Reshaping a nanobody's interface with FliS

A glutamate on one helix of FliS, a flagellar export chaperone from Liquorilactobacillus, presents its negative charge to an arginine and a serine of the nanobody studied here. Beside it lies a hydrophobic patch of leucine and isoleucine. All structures and binding outcomes below come from prediction, and none has been measured.

Target sequence: MGYREVNNDYLRTQVMSASPIKLIIMLYEGAIKSLRIAERAIEDKDVPRAHRYLRSAKKIVNELKSSVDTTVEGDVPEQLVRLYEYCSNQLMVANLTKDTKPVDIVIHILNELLESWKKIATEK

Starting binder: QVQLVESGGGLVQAEGSLRLSCLVSGDTGFIITLGWYRQAPGKQREFVARIILGRPLDYADSVRGRFTISKDNSKKTLYLQMGSLQPEDTAVYYCRLSSNREYWGQGTQVTVSS

Backbone model:
């Protein structure tokens, strides 16, 4: 302990082995942007626009899921996969019902995780 | 339904130690983040430490090396072990849980005297 800091090794390992952290951050930000556009479209009753942006965000979430390195030791990779699956299902529900509540849930989850990726990106 | 109850605060002298506890009750769903925040008088609430997906990830620079976050899943309790306490650590300490929504405790007062 006193000679080496042991903190976010699992997330750092995932980033270095699967995708550059800057790419992960860009995907998160792209998904969140698409979801906010979809929310506005739902509120405006613009169903085709809502459908298009929900599908775009769901595709990004599925790309994030497929990029998780499940060979990394520990339970974080499997937990990330389950979270991305949950998000993908929520976006399917949002698109089926044209309801913003599942979209808000996904935005919340993505923002929580994005803060962690950004912190890792700014550390030396 | 979900409740976070902090305990373990109190008055302690500089360079002293305290361990804060946060008991989590209710059906939380899938927990993403468990963490500690603090608010000193006249200041904004600030981040202290957090666990992401069950692993310690992140500490504020001002507490790194002095504070340790941990949890005991069997007791449903989040801990903050605070060492080398200084007067600037004086604040109300809040527990935060994030799942599909966020929850906050009511806080526990920590006062560090010189």
């Amino acid at each position: 302990m006193g000679y080496r800091e042991v903190n976010n090794d699992y997330l750092r390992t995932q980033v270095m082995s699967a995708s550059p952290i800057k790419l992960i951050i860009m995907l998160y930000e792209g998904a969140i942007k698409s979801l906010r556009i979809a929310e506005r479209a739902i509120e405006d009753k613009d169903v085709p626009r809502a459908h298009r942006y929900l599908r775009s965000a769901k595709k990004i979430v599925n790309e994030l899921k497929s990029s998780v390195d499940t060979t990394v030791e520990g339970d974080v990779p499997e937990q990330l996969v389950r979270l991305y699956e949950y998000c993908s299902n929520q976006l399917m529900v949002a698109n089926l019902t044209k309801d913003t509540k599942p979209v808000d849930i996904v935005i919340h989850i993505l923002n929580e995780l994005l803060e962690s990726w950004k912190k890792i990106a700014t550390e030396k | 339904q979900v409740q976070l109850v902090e305990s373990g605060g109190g008055l302690v002298q500089a360079e002293g130690s305290l361990r804060l506890s946060c008991l989590v009750s209710g059906d939380t769903g899938f927990i993403i983040t468990l963490g500690w925040y603090r608010q000193a008088p006249g200041k904004q609430r600030e981040f202290v430490a957090r666990i992401i997906l069950g692993r310690p990830l992140d500490y504020a620079d001002s507490v790194r090396g002095r504070f340790t976050i941990s949890k005991d899943n069997s007791k449903k309790t989040l801990y903050l072990q605070m060492g080398s306490l200084q007067p600037e650590d004086t604040a109300v300490y809040y527990c935060r849980l994030s799942s599909n929504r966020e929850y906050w405790g009511q806080g526990t007062q920590v006062t560090v005297s010189s």

Numbering is sequential along each chain, with no antibody scheme. The glutamate is target E112, which forms a salt bridge with binder R96 and a hydrogen bond with binder S98, both in CDR3. CDR1 covers target L83 and I109, while CDR2 lies against target S116 and K119. Each trial makes two changes to the template, the best binder so far, so an outcome belongs to the pair.

The first trial combines D58->Y in CDR2 with N100->L in CDR3. D58 forms a salt bridge with target K119, though near the like charge of E123, and N100 grazes target Y86, I105 and H108. The modelled interface is plausibly less stable. The variant cannot be placed reliably, but losing the salt bridge may outweigh any relief from repulsion.

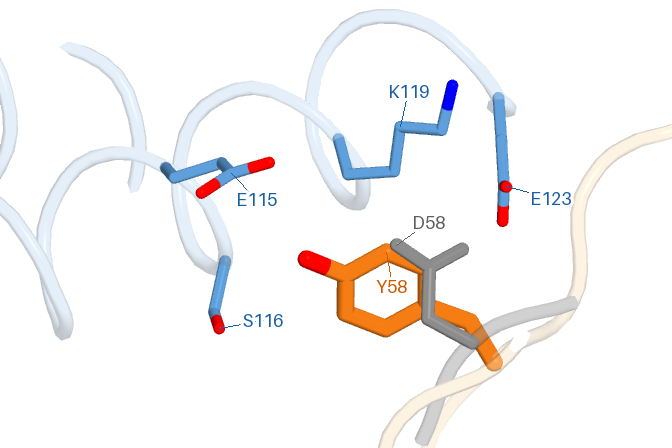
Binder D58->Y beside target K119 and E123, with the old side chain gray, the new one orange and target residues blue. Here and below, any dashes link polar atoms that lie close in one sampled model; the discussion ignores those that don't recur across predictions.

Next, D58->G replaces the same partner of target K119, and T33->D replaces a CDR1 threonine that brushes target E112. With these changes, the binder is predicted to bind far worse. No dependable pose emerges. The pair probably removes an attraction while setting two negative charges side by side.

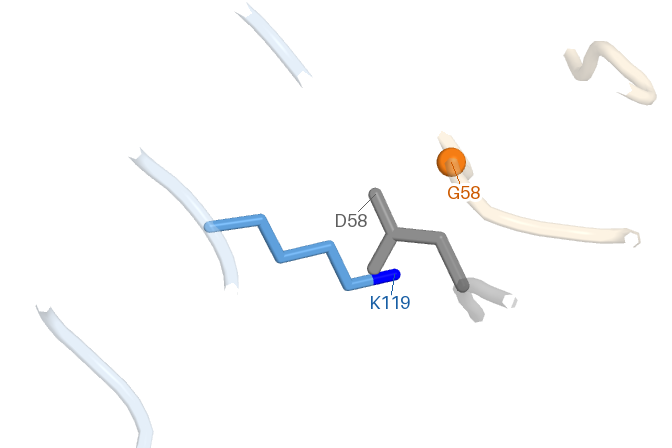
Binder D58->G beside target K119.

I32->P alters a CDR1 residue resting on target L83 and I109, while L53->I alters a CDR2 residue lightly touching target V76, Q79, L80 and L113. The variant is expected to fall far short of the template in binding. Its placement is uncertain, but proline could both bend the loop and cover less of the hydrophobic patch.

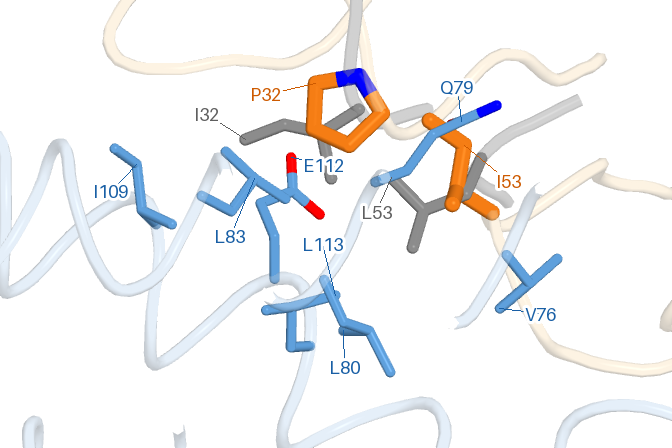
Binder I32->P and L53->I laid onto the template's pose, near target L80, L83, I109 and L113.

L57->Q comes with S98->E. L57, in CDR2, leans on target S116, and S98 hydrogen-bonds to target H108 and E112. Per the model, the pair probably lowers affinity sharply. The new contacts are unresolved, though a glutamate here would likely crowd and repel target E112.

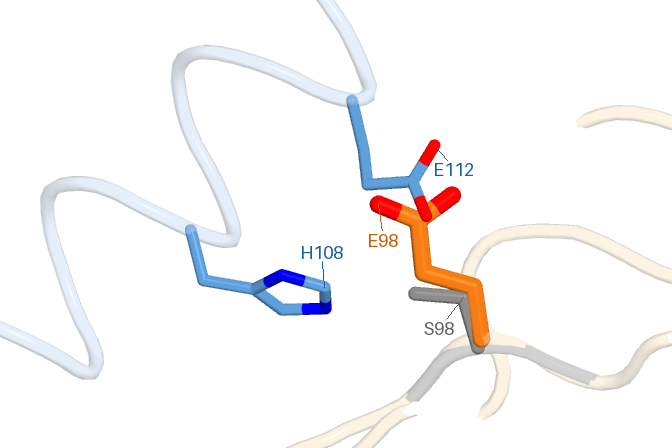
Binder S98->E laid onto the template's pose, near target H108 and E112.

S98->D puts a shorter acid in that serine's place, alongside R55->Y at a CDR2 arginine skimming target Y10, G74, D75 and V76. The binder's predicted hold is much looser than the template's. It finds no clear pose, and shortening the acid presumably leaves the charge conflict intact.

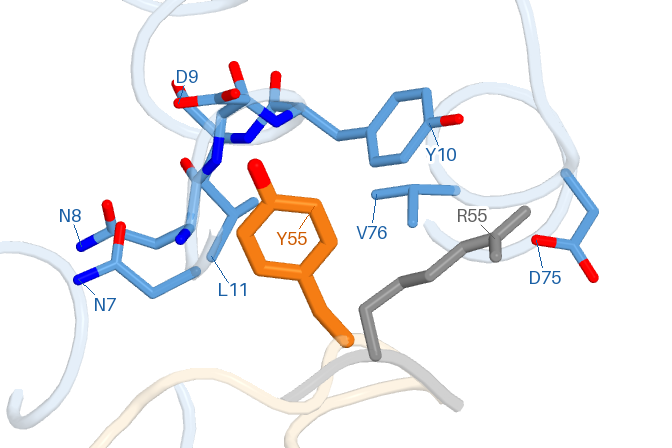
Binder R55->Y laid onto the template's pose, near target Y10, D75 and V76.

S98->N offers target H108 and E112 a neutral amide, while R50->T replaces the CDR2 arginine that pairs with target E115. The computed interface is plausibly far less stable. With no trustworthy pose, either the missing salt bridge or the extra bulk at binder position 98 could be responsible.

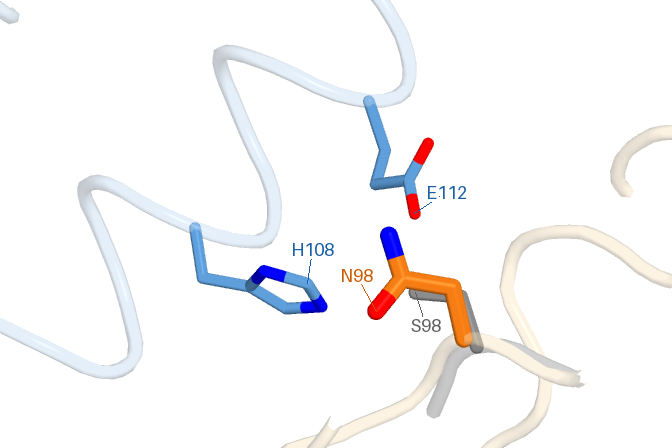
Binder S98->N laid onto the template's pose, near target H108 and E112.

F30->L replaces a CDR1 ring lying across target Q79, R82 and L83, and P56->L replaces a CDR2 proline that just reaches target N8. If both are made, the binder is predicted to bind better, and this variant becomes the template. The pose shifts: L30 keeps only target L83, L56 settles against target Y10, L11 and V76, and binder L57 leaves target S116. The added hydrophobic contact in CDR2 may more than repay those losses.

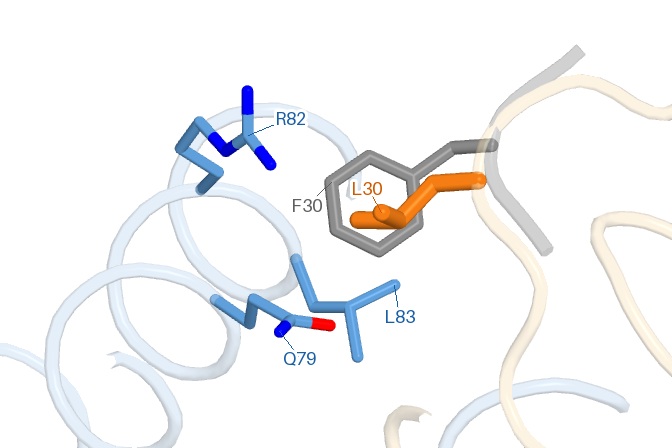
Binder F30->L beside target Q79, R82 and L83.

I32->Y is paired with R50->Q. In this template, I32 nestles among target L83, I109, E112 and L113, while R50 only grazes target E115, S116 and K119. Binding is expected to fall well below the template's. The variant has no reliable placement, perhaps because tyrosine is too large and polar for the space isoleucine fills.

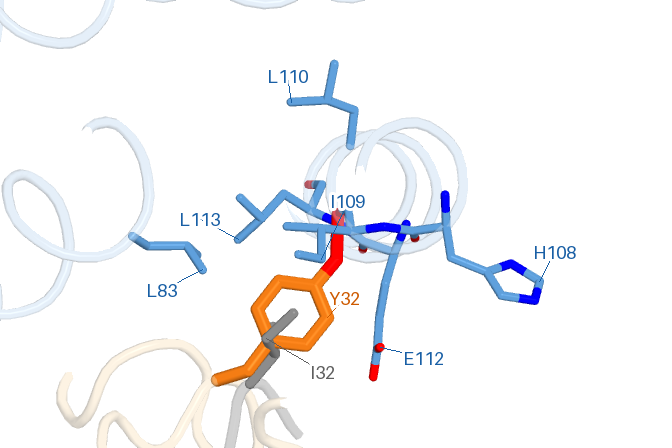
Binder I32->Y among target L83, I109, E112 and L113.

G54->A and L57->W enlarge two CDR2 residues near target Y3, which G54 brushes and L57 rests against. The model suggests a large drop in affinity. A54 makes no lasting contact, and W57 merely skims target Y3 and V6. The ring may not fit where leucine does, or the loop may need glycine's flexibility.

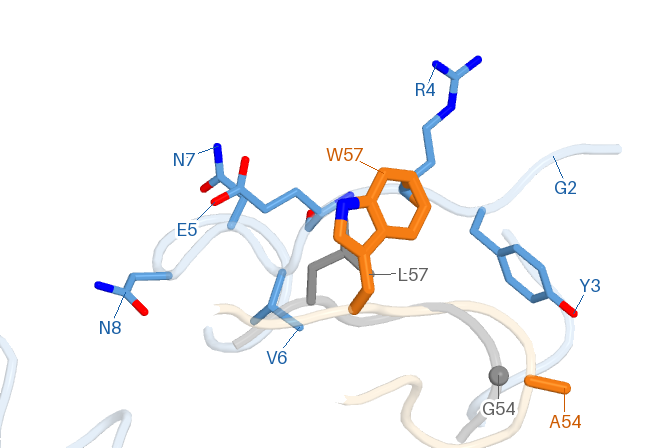
Binder G54->A and L57->W beside target residues G2 to N8.

R55->V and S98->L make two polar positions hydrophobic. R55 now forms a salt bridge with target D75, touches V76 and hydrogen-bonds to the backbone of target G2, while S98 still bonds to target H108 and E112. Afterward, the binder is predicted to hold on much more loosely. Its pose is unsettled, probably because neither new side chain can supply those polar bonds.

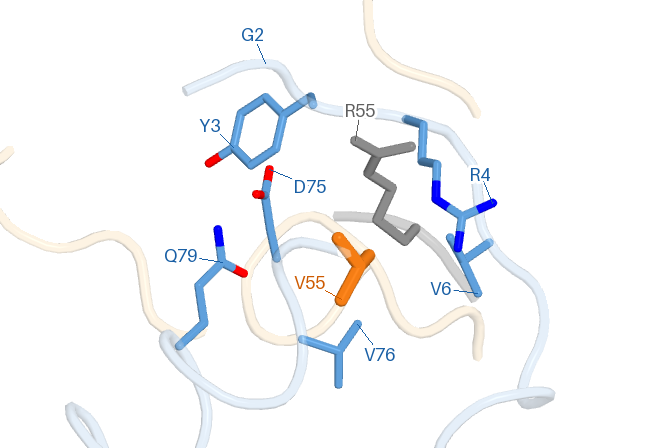
Binder R55->V beside target G2, D75 and V76.

L34->M changes a CDR1 residue with no persistent target contact, and L56->W enlarges the leucine against target Y10, L11 and V76. The modelled interface is plausibly more stable, and both changes enter the template. W56 lies against target R4, V6, L11 and V76, while M34 stays out of steady contact. The broad ring may bury more surface, although an indirect effect of methionine cannot be excluded.

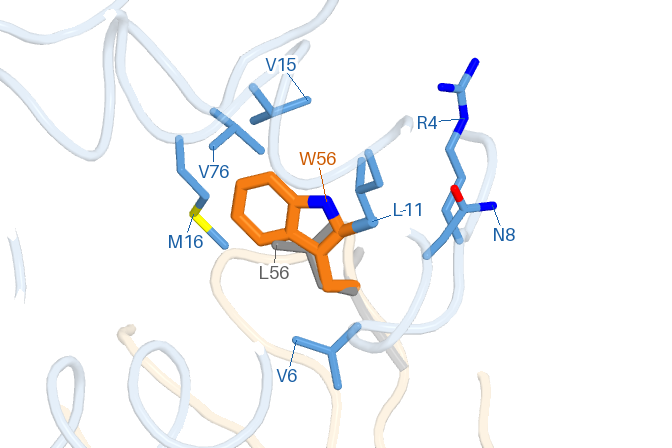
Binder L56->W among target R4, V6, L11 and V76.

G54->T comes with S99->N. G54 lightly touches target M1 and Y3, and S99, in CDR3, makes a backbone hydrogen bond to target H108. With both made, the binder is predicted to bind far worse. N99 keeps that bond and T54 gains one to target D75, but the pose shifts. CDR2 picks up contacts while binder L30, I32 and V-shaped neighbouring stretches of CDR1 give ground: contacts with target R82, L113 and E112 are lost. The gains in one loop apparently cost too much in the other.

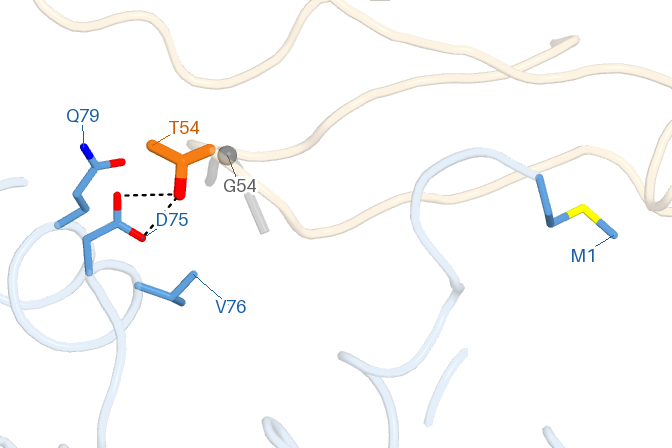
Binder G54->T beside target M1, D75, V76 and Q79.

Y59->R alters a CDR2 tyrosine grazing target E5 and K119, and S99->L alters the serine whose backbone bonds to target H108. The variant is expected to trail the template badly in binding. R59 finds no steady partner, L99 loses the hydrogen bond, and CDR2 gives up contacts with target Y3 and R4. Leucine may push the CDR3 backbone out of position.

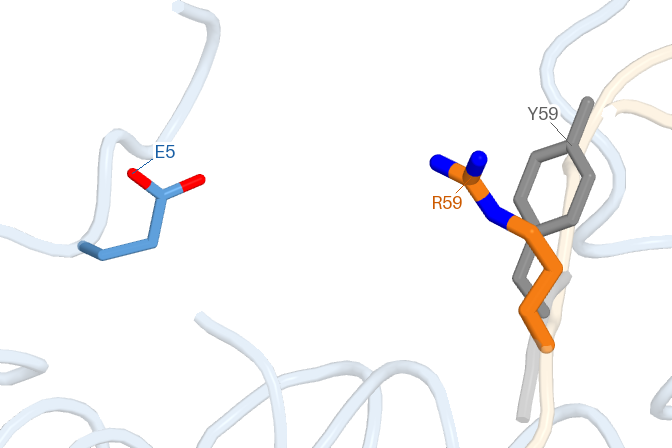
Binder Y59->R beside target E5.

L57->K and S98->R add two positive charges. L57 rests on target Y3 and R4 and shares backbone hydrogen bonds with target R4 and V6, while S98 bridges target H108 and E112. Per the model, affinity probably falls steeply. No clear pose results. Arginine complements the glutamate's charge, but may be too long for a site that serine fits.

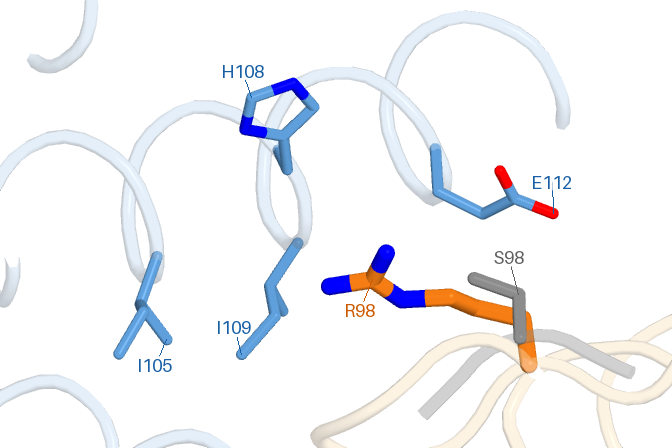
Binder S98->R beside target I105, H108, I109 and E112.

T33->D is tried with W56->P. T33 now hydrogen-bonds to target E112, and W56 covers target R4, V6, L11 and V76. The predicted grip is far looser than the template's. The contacts cannot be assigned, but charge repulsion and lost hydrophobic surface are both plausible causes.

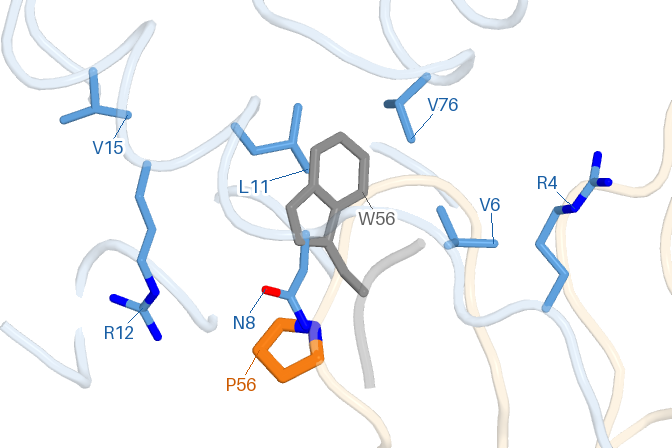
Binder W56->P among target R4, V6, L11 and V76.

L30->A trims the leucine on target R82 and L83, while T33->V swaps a hydroxyl for a methyl in the residue bonded to target E112. The computed interface is plausibly more stable, and the pair is carried forward. A30 still touches target L83, V33 rests against target E112, and binder L53 gains target L113, although CDR2 loses backbone bonds to target R4 and V6. Compact nonpolar side chains may let the binder seat better on the helices.

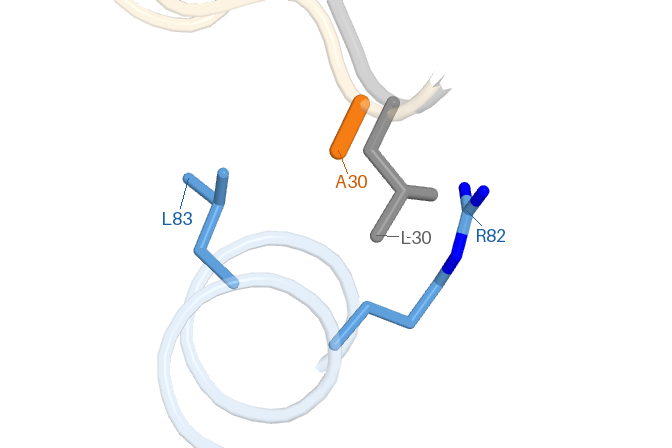
Binder L30->A beside target R82 and L83.

R55->V and W56->L shrink two neighbours that touch target V76, with W56 now also reaching target I120. If both are made, binding is predicted to be far worse. L56 meets target V6, Y10, L11 and V76, and the backbone bonds to target R4 and V6 return. However, binder A30 leaves target L83 and binder N100 leaves target Y86, suggesting that bonds near the target's N terminus cannot make up for poorer seating on that helix.

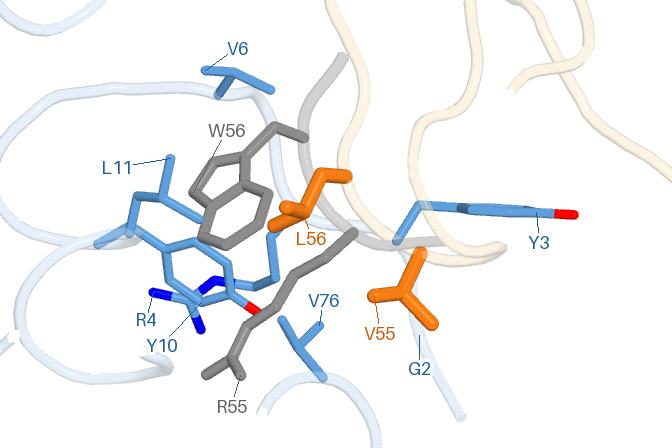
Binder R55->V and W56->L near target R4, V6, Y10, L11 and V76.

T28->P changes a CDR1 residue with no steady partner, and W56->P removes the ring against target V76 and I120. The variant is expected to fall far short of the template in binding. Neither proline keeps a target contact, and binder V33 and L53 lose target E112 and L113, respectively. Removing the ring or stiffening the loops may loosen the wider interface.

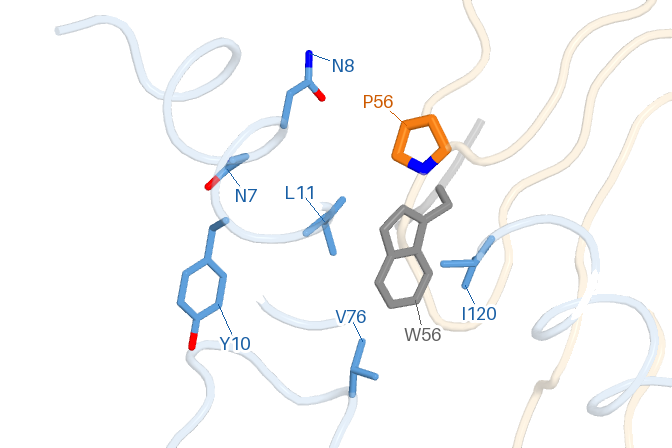
Binder W56->P near target Y10, L11, V76 and I120.

I31->V shortens a CDR1 residue lacking any regular target contact, while G54->I puts a branched side chain on the glycine grazing target Y3. Per the model, the pair probably lowers affinity greatly. There is no reliable pose to explain this, though it fits the idea that binder position 54 needs glycine's small size or flexibility.

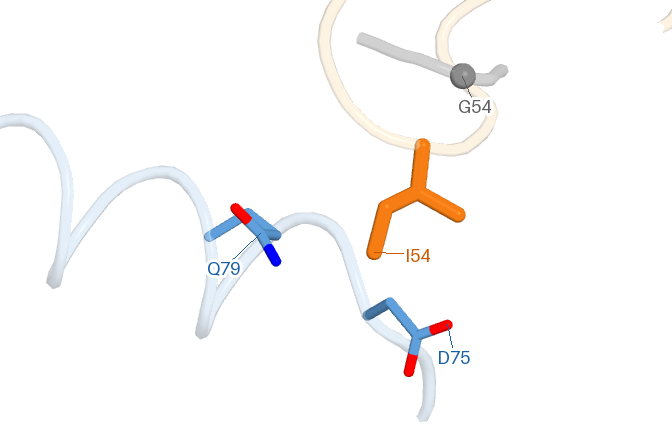
Binder G54->I beside target D75 and Q79.

The best design overall carries F30->A, T33->V, L34->M and P56->W. It is predicted to bind far better than the starting binder, and its interface is modelled with confidence.

Final binder: QVQLVESGGGLVQAEGSLRLSCLVSGDTGAIIVMGWYRQAPGKQREFVARIILGRWLDYADSVRGRFTISKDNSKKTLYLQMGSLQPEDTAVYYCRLSSNREYWGQGTQVTVSS

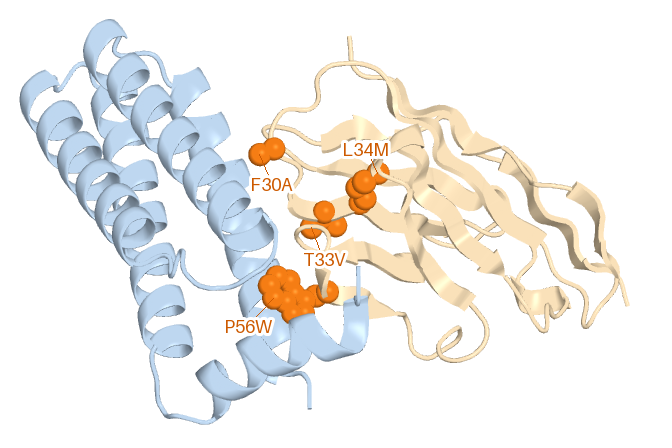
The whole final complex, with the target pale blue, the binder pale orange and side chains that differ from the start as orange spheres.

The predictions favor a binder seated closely on the FliS helices. In CDR1, that means I32 against target L83, I109 and L113, flanked by compact nonpolar residues at positions 30 and 33. In CDR2, it means L53 among target V76, L80, L113 and W117, glycine at 54, a large aromatic at 56 against target V76 and I120, and L57 on target Y3. Binder R50 and R55 also stay, though their roles vary with the pose.

Around this hydrophobic core, the favored design keeps its polar anchors: binder R96 with target E112, binder D58 with target K119, and small serines at 98 and 99 beside target H108. Because changes come in pairs, each single-position preference is an inference. Taken together, the predictions argue against acids facing target E112, proline at binder positions 32 or 56, and larger side chains at 32, 54, 98 or 99.